Engineer: The target is an antibiotic biosynthesis monooxygenase from Actinomycetota, possibly just one domain, and the binder is a nanobody.

Target: MLIVAGHLVLDPEDRDAHIVASTAAVRLARQAPGCLDFAVSADPVDLTRVNVFERWARAEDLDAFRATSGDPDDEPVDFSRIRHFEIEQYSIQDRSQRR

Starting design: QVQLQESGGGLVQAGGSLRLSCAASGRTFSRLNMGWFRQAPGKEREFVAAVGAKGGSTYYADSVKGRFTISRDNAKNTVFLQMNSLKPEDTAVYYCAGAGPNNIYLNEDAMRYWGKGTQVTVSS

Backbone model:
Amino acid sequence: MLIVAGHLVLDPEDRDAHIVASTAAVRLARQAPGCLDFAVSADPVDLTRVNVFERWARAEDLDAFRATSGDPDDEPVDFSRIRHFEIEQYSIQDRSQRR
Amino acid sequence: QVQLQESGGGLVQAGGSLRLSCAASGRTFSRLNMGWFRQAPGKEREFVAAVGAKGGSTYYADSVKGRFTISRDNAKNTVFLQMNSLKPEDTAVYYCAGAGPNNIYLNEDAMRYWGKGTQVTVSS
């Protein structure tokens, strides 16, 4: 099982627009085979922070999703508004496979 | 499906400038968010700069902000990195990378296409 988690930092006036711009990618990801969770969320305390969480059944499922190009014509994310990001990918053992 | 080829690396003295180019093959270039990464000997590959598919959205690592400029020419299927005020610590192999629009992150793991790299050496 694969986790992608972390956060983005933007100016407070840009944060909600970034979340809206992410909507198409979130909808596509949640329909993808093996996607168990996909969230892009405003932080409830820090107005500059967007929290990111993805959970995938297998690394191959995420690779397949990333290989589907999708049509970029809709609402592209504006990278120039991002001041900082910390997003990492973690391989984790499923609880049912632990002894 | 998309192949990336960097050029423009070389040897330059500290304080000098260099312009890297990344030529893309394939019809999907204008759909890709593009970036530059670099790897110094014995270090992990690190993010340098990114430009959105439309060319107006840019992001820079703190270590290069104000010195490096990323740009793209979608008519020529090319991404550029203008590197000014070069320092010895900028010495690395520079890689061009691309991610599709479904990828809204800039991290290395999100990049789908990679070039072979071009060496940049900054002498003191």

How does it sit?

Analyst: All structures and binding effects here are computed, with none measured in a laboratory. Numbering runs sequentially along each chain, without an antibody scheme, and residues are the binder's unless I assign them to the target.

In CDR3, Tyr105 lies against target strand residues Val52, Glu54 and Ile87, hydrogen-bonding to that glutamate, while Asn102 meets target Phe65 and Thr68. Target Phe79 is flanked by Asn33 of CDR1, Tyr59 of CDR2 and Leu106 of CDR3. Ser57 and Thr58 hydrogen-bond along the target's 78–80 stretch.

Engineer: Is binding gained or reduced with p.Ile104Leu?

Analyst: Neither; it's predicted to be about unchanged. This CDR3 side chain trades target Val77 for target Ser22, Ala25 and Phe38, while Tyr59 loses target Arg83. The exchange seems even, and the starting design remains the current lead.

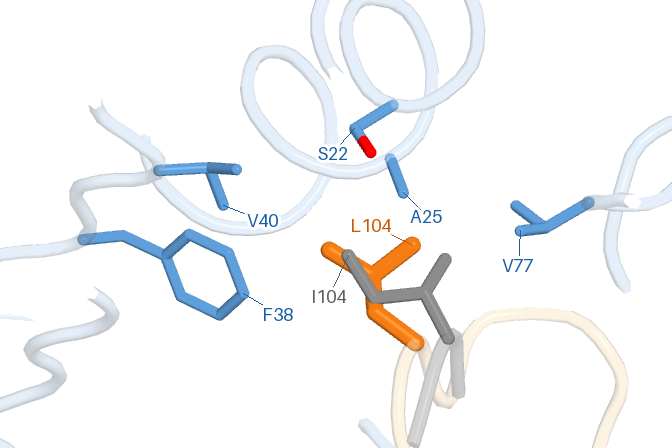
p.Ile104Leu near target Ser22, Ala25, Phe38 and Val77, with the old side chain gray, the new one orange and target residues blue. Each close-up shows one of several predicted models, with close polar atoms joined by dashes; the text goes by what most predictions agree on, which may be fewer bonds.

Engineer: Would p.Tyr105His/p.Asn107Tyr be a step backward?

Analyst: Yes, predicted binding worsens, and the variant can't be placed reliably. Histidine may be too short to reproduce Tyr105's packing and its bond to target Glu54. Asn107 only grazes target Phe85 and Ile87, but tyrosine could crowd them, so either edit may be responsible.

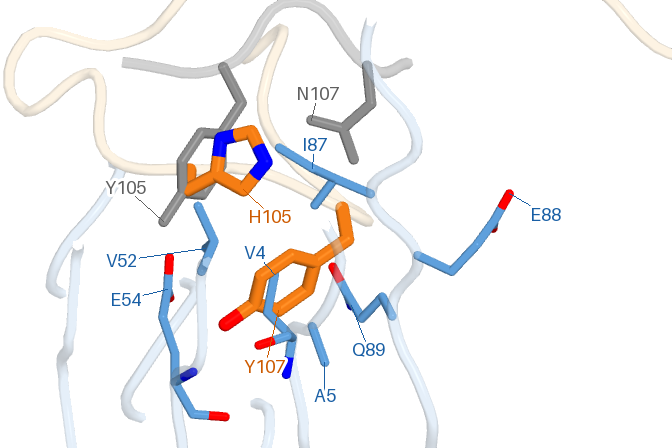
p.Tyr105His/p.Asn107Tyr overlaid on the earlier design's pose, near target Val52, Glu54 and Ile87.

Engineer: Is the effect of p.Pro101Thr on affinity positive, negative, or null?

Analyst: Strongly positive in the predictions, making this the current lead. Pro101 in CDR3 only brushes target Gly70, whereas threonine hydrogen-bonds with target Thr68, Ser69 and Gly70. Arg31, Gly100 and Asn102 gain backbone bonds to the target too. Replacing proline frees a backbone NH and relaxes the chain, which probably lets the two loops pair.

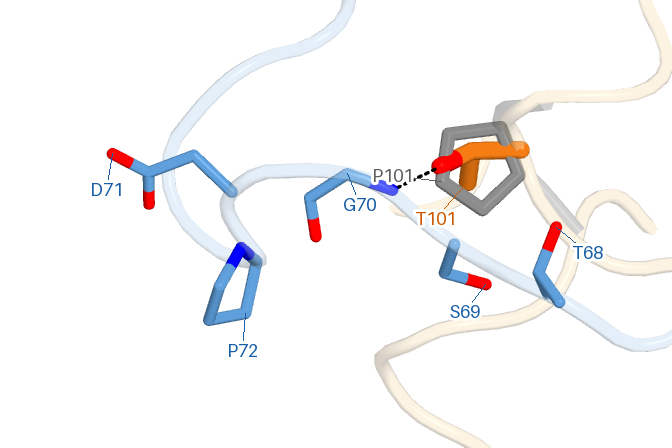
p.Pro101Thr beside target Thr68, Ser69 and Gly70.

Engineer: How does p.Ile104Phe/p.Arg112Asp change binding?

Analyst: It's predicted to erode binding. Phe104 leaves target Val77 for target Ala25, Phe38 and Phe65. In CDR3, Arg112's contact with target Ala67 gives way to an aspartate skimming target Arg66. Asn102 gains hydrogen bonds, but Gly100 and Thr101 lose backbone bonds, suggesting that one or both edits disturb the loop pairing.

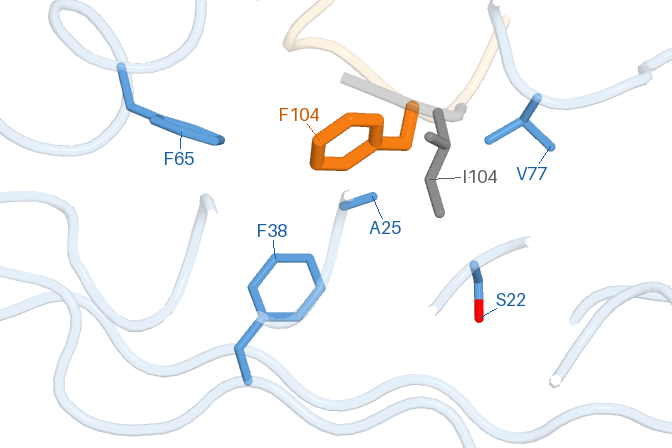
p.Ile104Phe among target Ala25, Phe38, Phe65 and Val77.

Engineer: Can the p.Ser57His/p.Asn102Pro variant out-bind the current lead?

Analyst: No, it's predicted to fall far short, with no dependable placement. In the lead, Ser57 hydrogen-bonds to target Asp78 and Phe79, and Asn102 to target Thr68 and Gly70. Histidine may be too bulky, and proline has neither a backbone NH nor a side-chain amide to offer.

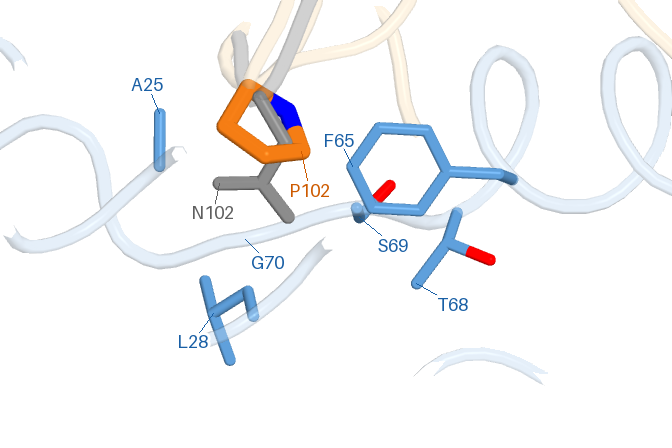
p.Asn102Pro near target Phe65, Thr68 and Gly70.

Engineer: Does p.Asn102Gln compromise recognition of the target?

Analyst: Yes, modelled recognition suffers. Glutamine keeps the backbone pairing with target Thr68 and reaches target Leu28, but loses asparagine's side-chain bonds to target Thr68 and Gly70. The extra methylene probably carries the amide past its partners.

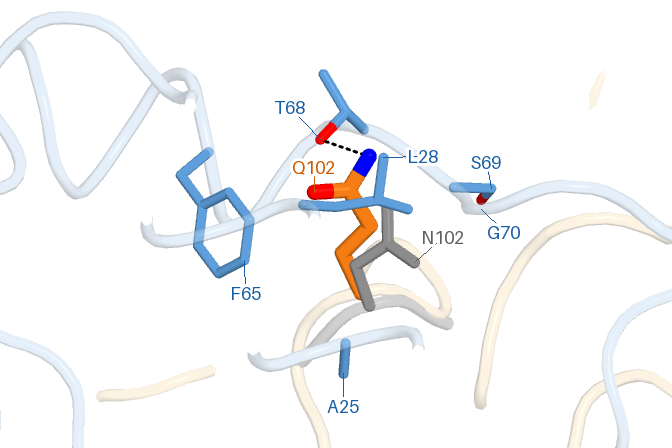
p.Asn102Gln with target Leu28, Phe65, Thr68 and Gly70.

Engineer: Is binding gained or reduced with p.Tyr105Asp/p.Leu106Arg?

Analyst: Greatly reduced, by prediction, and the docking is uncertain. Tyr105 covers a largely nonpolar patch of the target's strands, and Leu106 rests against target Phe79 and Phe85. Burying charges there is probably costly, and aspartate could also repel target Glu54.

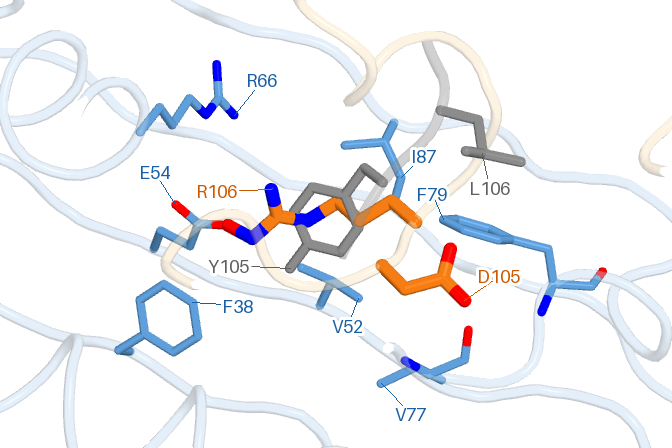
p.Tyr105Asp/p.Leu106Arg near target Val52, Glu54, Phe79 and Ile87.

Engineer: Would p.Gly52Phe/p.Ala110Gln set the binder back?

Analyst: Yes, predicted binding worsens sharply, and no trustworthy complex emerges. Gly52 in CDR2 lies just within reach of target Phe79, as Ala110 in CDR3 does of target Arg66. Light contact needn't mean spare room, and either larger side chain may crowd the interface or its own loop.

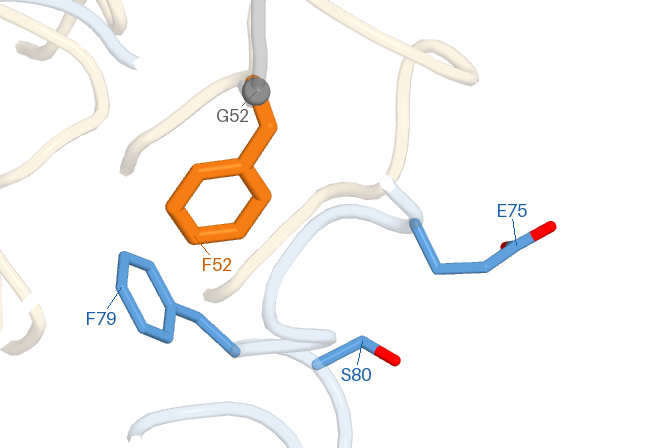
p.Gly52Phe near target Glu75, Phe79 and Ser80.

Engineer: What is the effect of p.Lys54Glu/p.Asn102Asp on affinity?

Analyst: Strongly negative in the model, with the binding mode unresolved. Lys54 in CDR2 contacts target Asp73 and hydrogen-bonds to its backbone, so glutamate could be repelled. Aspartate keeps Asn102's shape but lacks its side-chain hydrogen-bond donor. The two effects can't be separated.

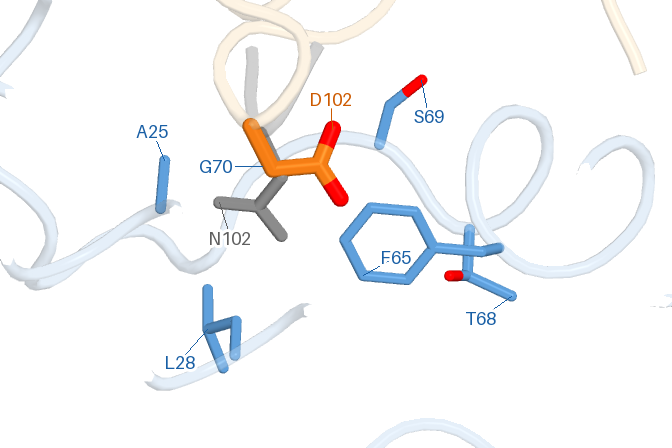
p.Asn102Asp near target Phe65, Thr68, Ser69 and Gly70.

Engineer: Explain briefly how p.Asn33Val/p.Ala110Asp changes binding.

Analyst: It's expected to erode binding severely, leaving the orientation in doubt. Branched valine may fit target Phe79 less well than Asn33 does. Position 110 again grows beyond alanine, this time adding a charge beside Asp109, but it hasn't been changed alone.

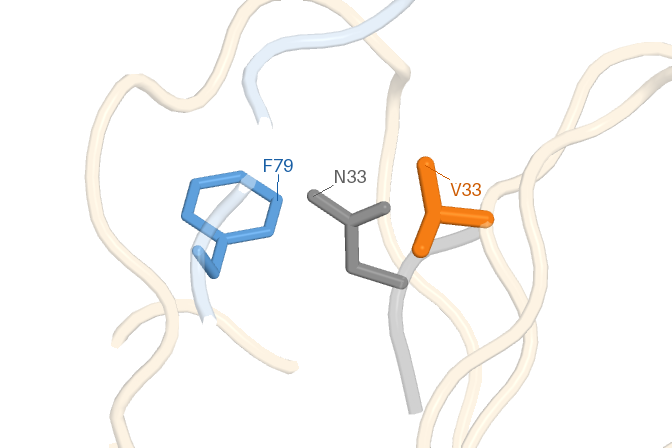
p.Asn33Val beside target Phe79.

Engineer: Can p.Gly55Asn/p.Leu106Val out-bind the current lead?

Analyst: Yes, it's predicted to, and it takes over as lead. Gly55 in CDR2 has no lasting contact, but asparagine meets target Pro76 and hydrogen-bonds to the backbone of target Val77. Val106 keeps leucine's nonpolar contacts with target Phe79 and Phe85. The pair wins despite losing the bonds from Ser57 to target Asp78 and from Thr101 to target Thr68.

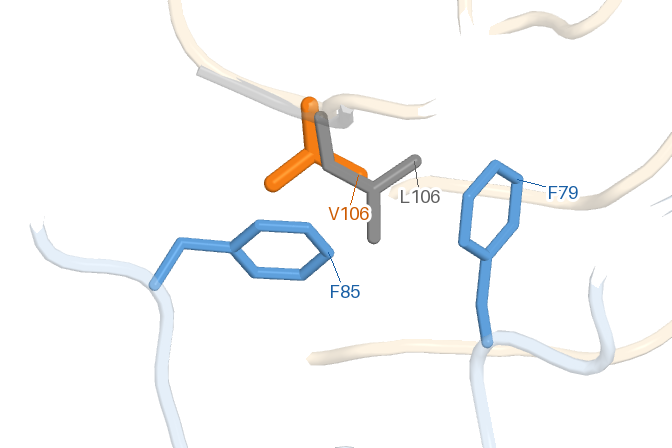
p.Leu106Val against target Phe79 and Phe85.

Engineer: Does p.Asn103Ser compromise recognition?

Analyst: No, predicted recognition is essentially unaffected. Either small polar residue at this CDR3 position rests against target Arg66, so the amide seems dispensable. The lead keeps asparagine.

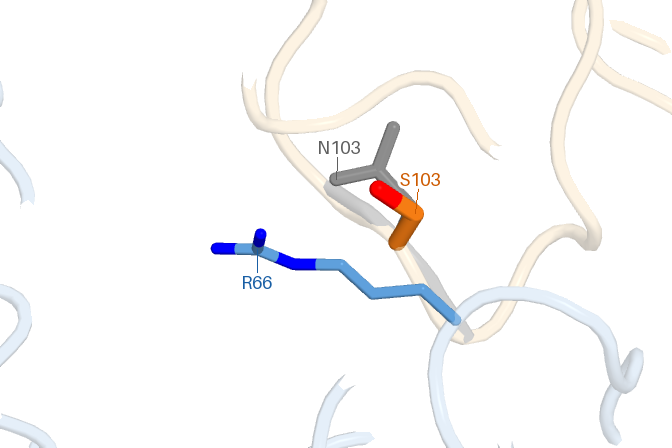
p.Asn103Ser beside target Arg66.

Engineer: Does p.Tyr59Trp/p.Ile104Pro gain or lose binding?

Analyst: It loses heavily in the predictions. Tyr59 spans target Phe79 and the 82–85 stretch. Tryptophan keeps both phenylalanines and bonds to the backbone of target Ile82, but gives up target Arg83 and His84. Proline weakens Ile104's contact with target Val77 and may also distort CDR3.

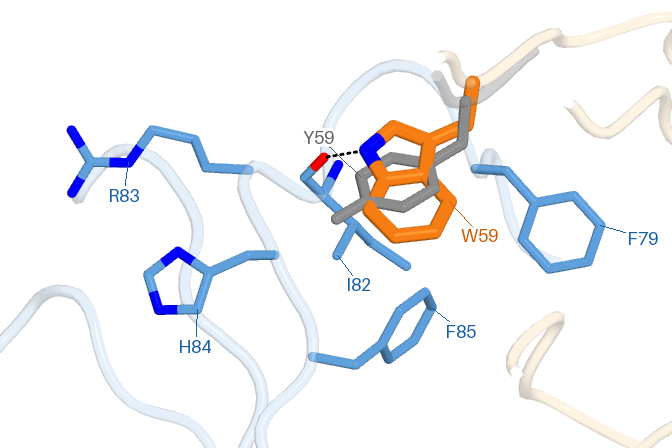
p.Tyr59Trp with target Phe79, Ile82, Arg83, His84 and Phe85.

Engineer: Would p.Tyr59Gln be a step backward?

Analyst: Yes, computed binding worsens. Glutamine only skims target Phe79, Ile82 and Phe85, and Tyr105 loses target Val52 and Phe85. New hydrogen bonds elsewhere don't compensate, which suggests that tyrosine's flat ring suits this patch.

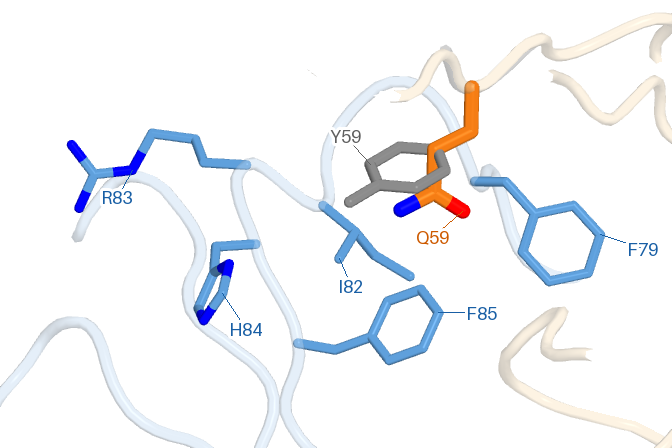
p.Tyr59Gln near target Phe79, Ile82 and Phe85.

Engineer: Is the effect of p.Ala53Gly/p.Ile104Leu positive, negative, or null?

Analyst: Positive, as modelled, and both edits are carried forward. Leu104 again trades target Val77 for target Ser22, Ala25 and Phe38. Position 53 has no stable contact either way, though glycine may loosen CDR2. Thr101 regains its backbone bond with target Thr68 and Asn103 bonds to target Arg66, while some other contacts go. Leucine alone tied in an earlier background, so credit stays with the pair.

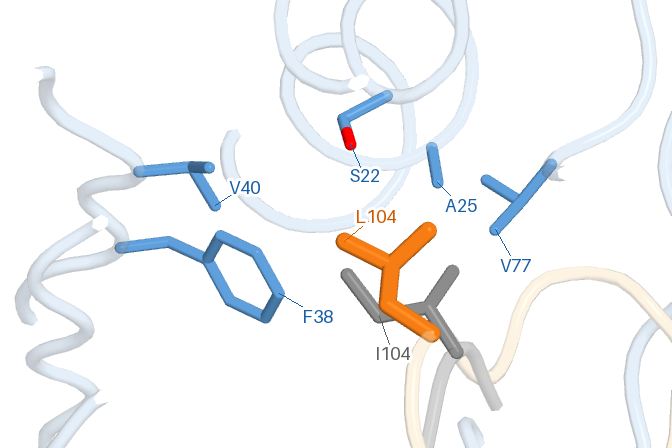
p.Ile104Leu near target Ser22, Ala25, Phe38 and Val77.

Engineer: What does p.Gly56Asp/p.Asn107Thr do to binding?

Analyst: It's predicted to boost binding, and this becomes the current lead. Asn107 only grazes target Ile87, whereas threonine settles against target Phe85, perhaps helped by its methyl group. Tyr105 adds packing against target Glu54, and Lys54 bonds to the backbone of target Pro72. Position 56 in CDR2 stays clear of the target, so any contribution is probably indirect.

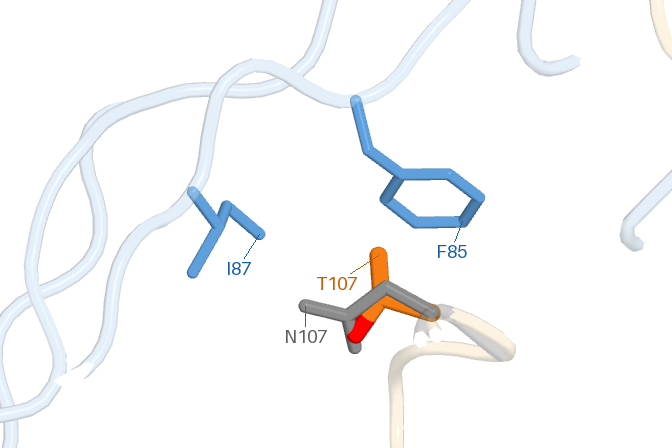
p.Asn107Thr beside target Phe85 and Ile87.

Engineer: Can p.Asn103Lys/p.Tyr105Met beat the current lead?

Analyst: No, its predicted binding falls far short, and its placement is unreliable. Methionine is nonpolar but lacks Tyr105's ring and the hydroxyl for target Glu54. Lysine brings a positive charge to where Asn103 meets target Arg66. Either could be the cause.

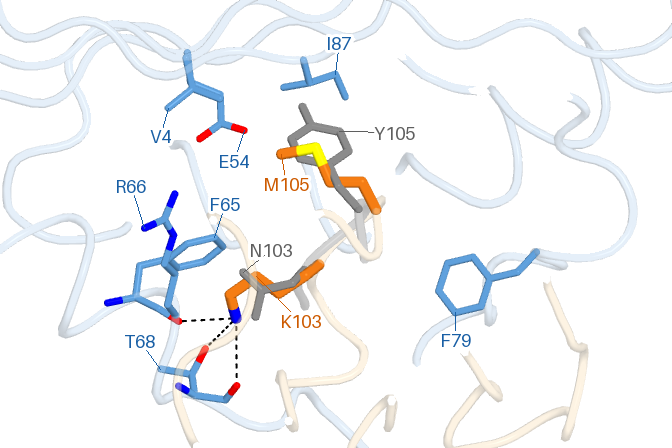
p.Asn103Lys/p.Tyr105Met near target Glu54, Arg66 and Ile87.

Engineer: Does p.Lys54Gly/p.Asn103Ser compromise recognition?

Analyst: No, it's about the same in the model, and the lead stands. Glycine gives up lysine's hold on target Pro72 and most of its contact with target Pro76. Serine still touches target Arg66 but loses the hydrogen bond. A new bond from Asn55 to the backbone of target Pro76 may help offset this.

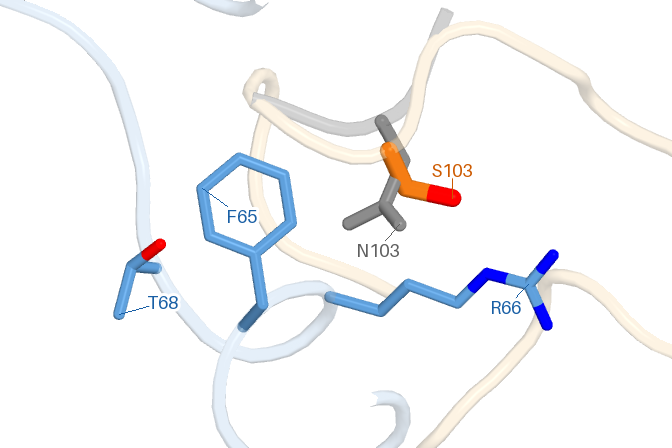
p.Asn103Ser near target Phe65, Arg66 and Thr68.

Engineer: Is binding gained or reduced with p.Arg27Leu/p.Ala99Leu?

Analyst: Reduced, according to the prediction. Position 27 in CDR1 stays off the target, and position 99 in CDR3 only brushes target Arg66, before and after. Lys54 loses its bond to target Pro72, but the contacts don't really explain the drop.

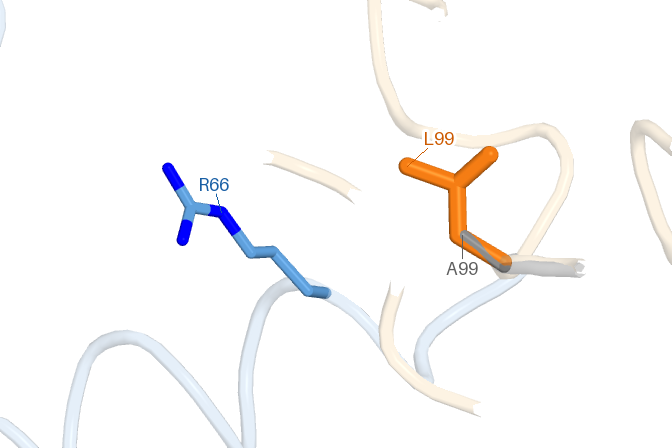
p.Ala99Leu near target Arg66.

Engineer: Which design comes out best overall?

Analyst: The one carrying p.Ala53Gly/p.Gly55Asn/p.Gly56Asp/p.Pro101Thr/p.Ile104Leu/p.Leu106Val/p.Asn107Thr. It's predicted to bind far better than the starting design, with a confidently modelled interface.

Final design: QVQLQESGGGLVQAGGSLRLSCAASGRTFSRLNMGWFRQAPGKEREFVAAVGGKNDSTYYADSVKGRFTISRDNAKNTVFLQMNSLKPEDTAVYYCAGAGTNNLYVTEDAMRYWGKGTQVTVSS

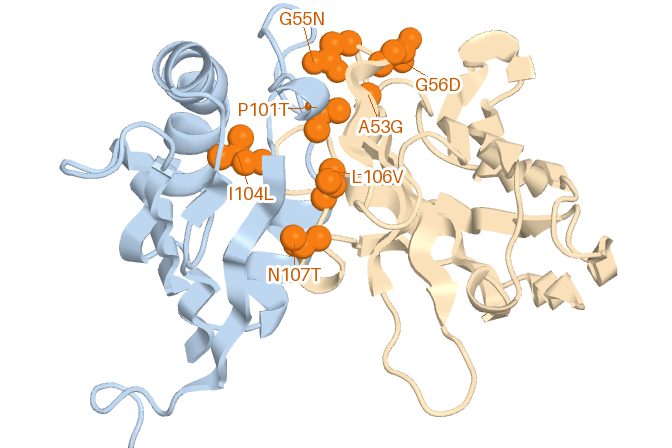
The whole final complex, with the target pale blue, the binder pale orange and side chains that differ from the start as orange spheres.

Engineer: What does this target want from a binder?

Analyst: The predictions favor a CDR3 that pairs its backbone with the target's 66–70 stretch, using threonine rather than proline at 101 and asparagine's short amide at 102. They favor tyrosine at 59, over target Phe79, Ile82 and Phe85, and at 105, across the target's strands and bonded to its Glu54. Aliphatic side chains suit 104 and 106, and small polar ones suit 103 and 107. Ser57 and Thr58 hold the backbone of target Phe79 and Ser80, with Asn55 reaching target Val77.

They disfavor lengthening 102 or replacing the ring at 59 with glutamine. From paired edits, and so less certainly, they also argue against replacing Tyr105, putting proline at 102 or 104, placing charges at 102, 105 or 106, and adding bulk at 52, 99 or 110.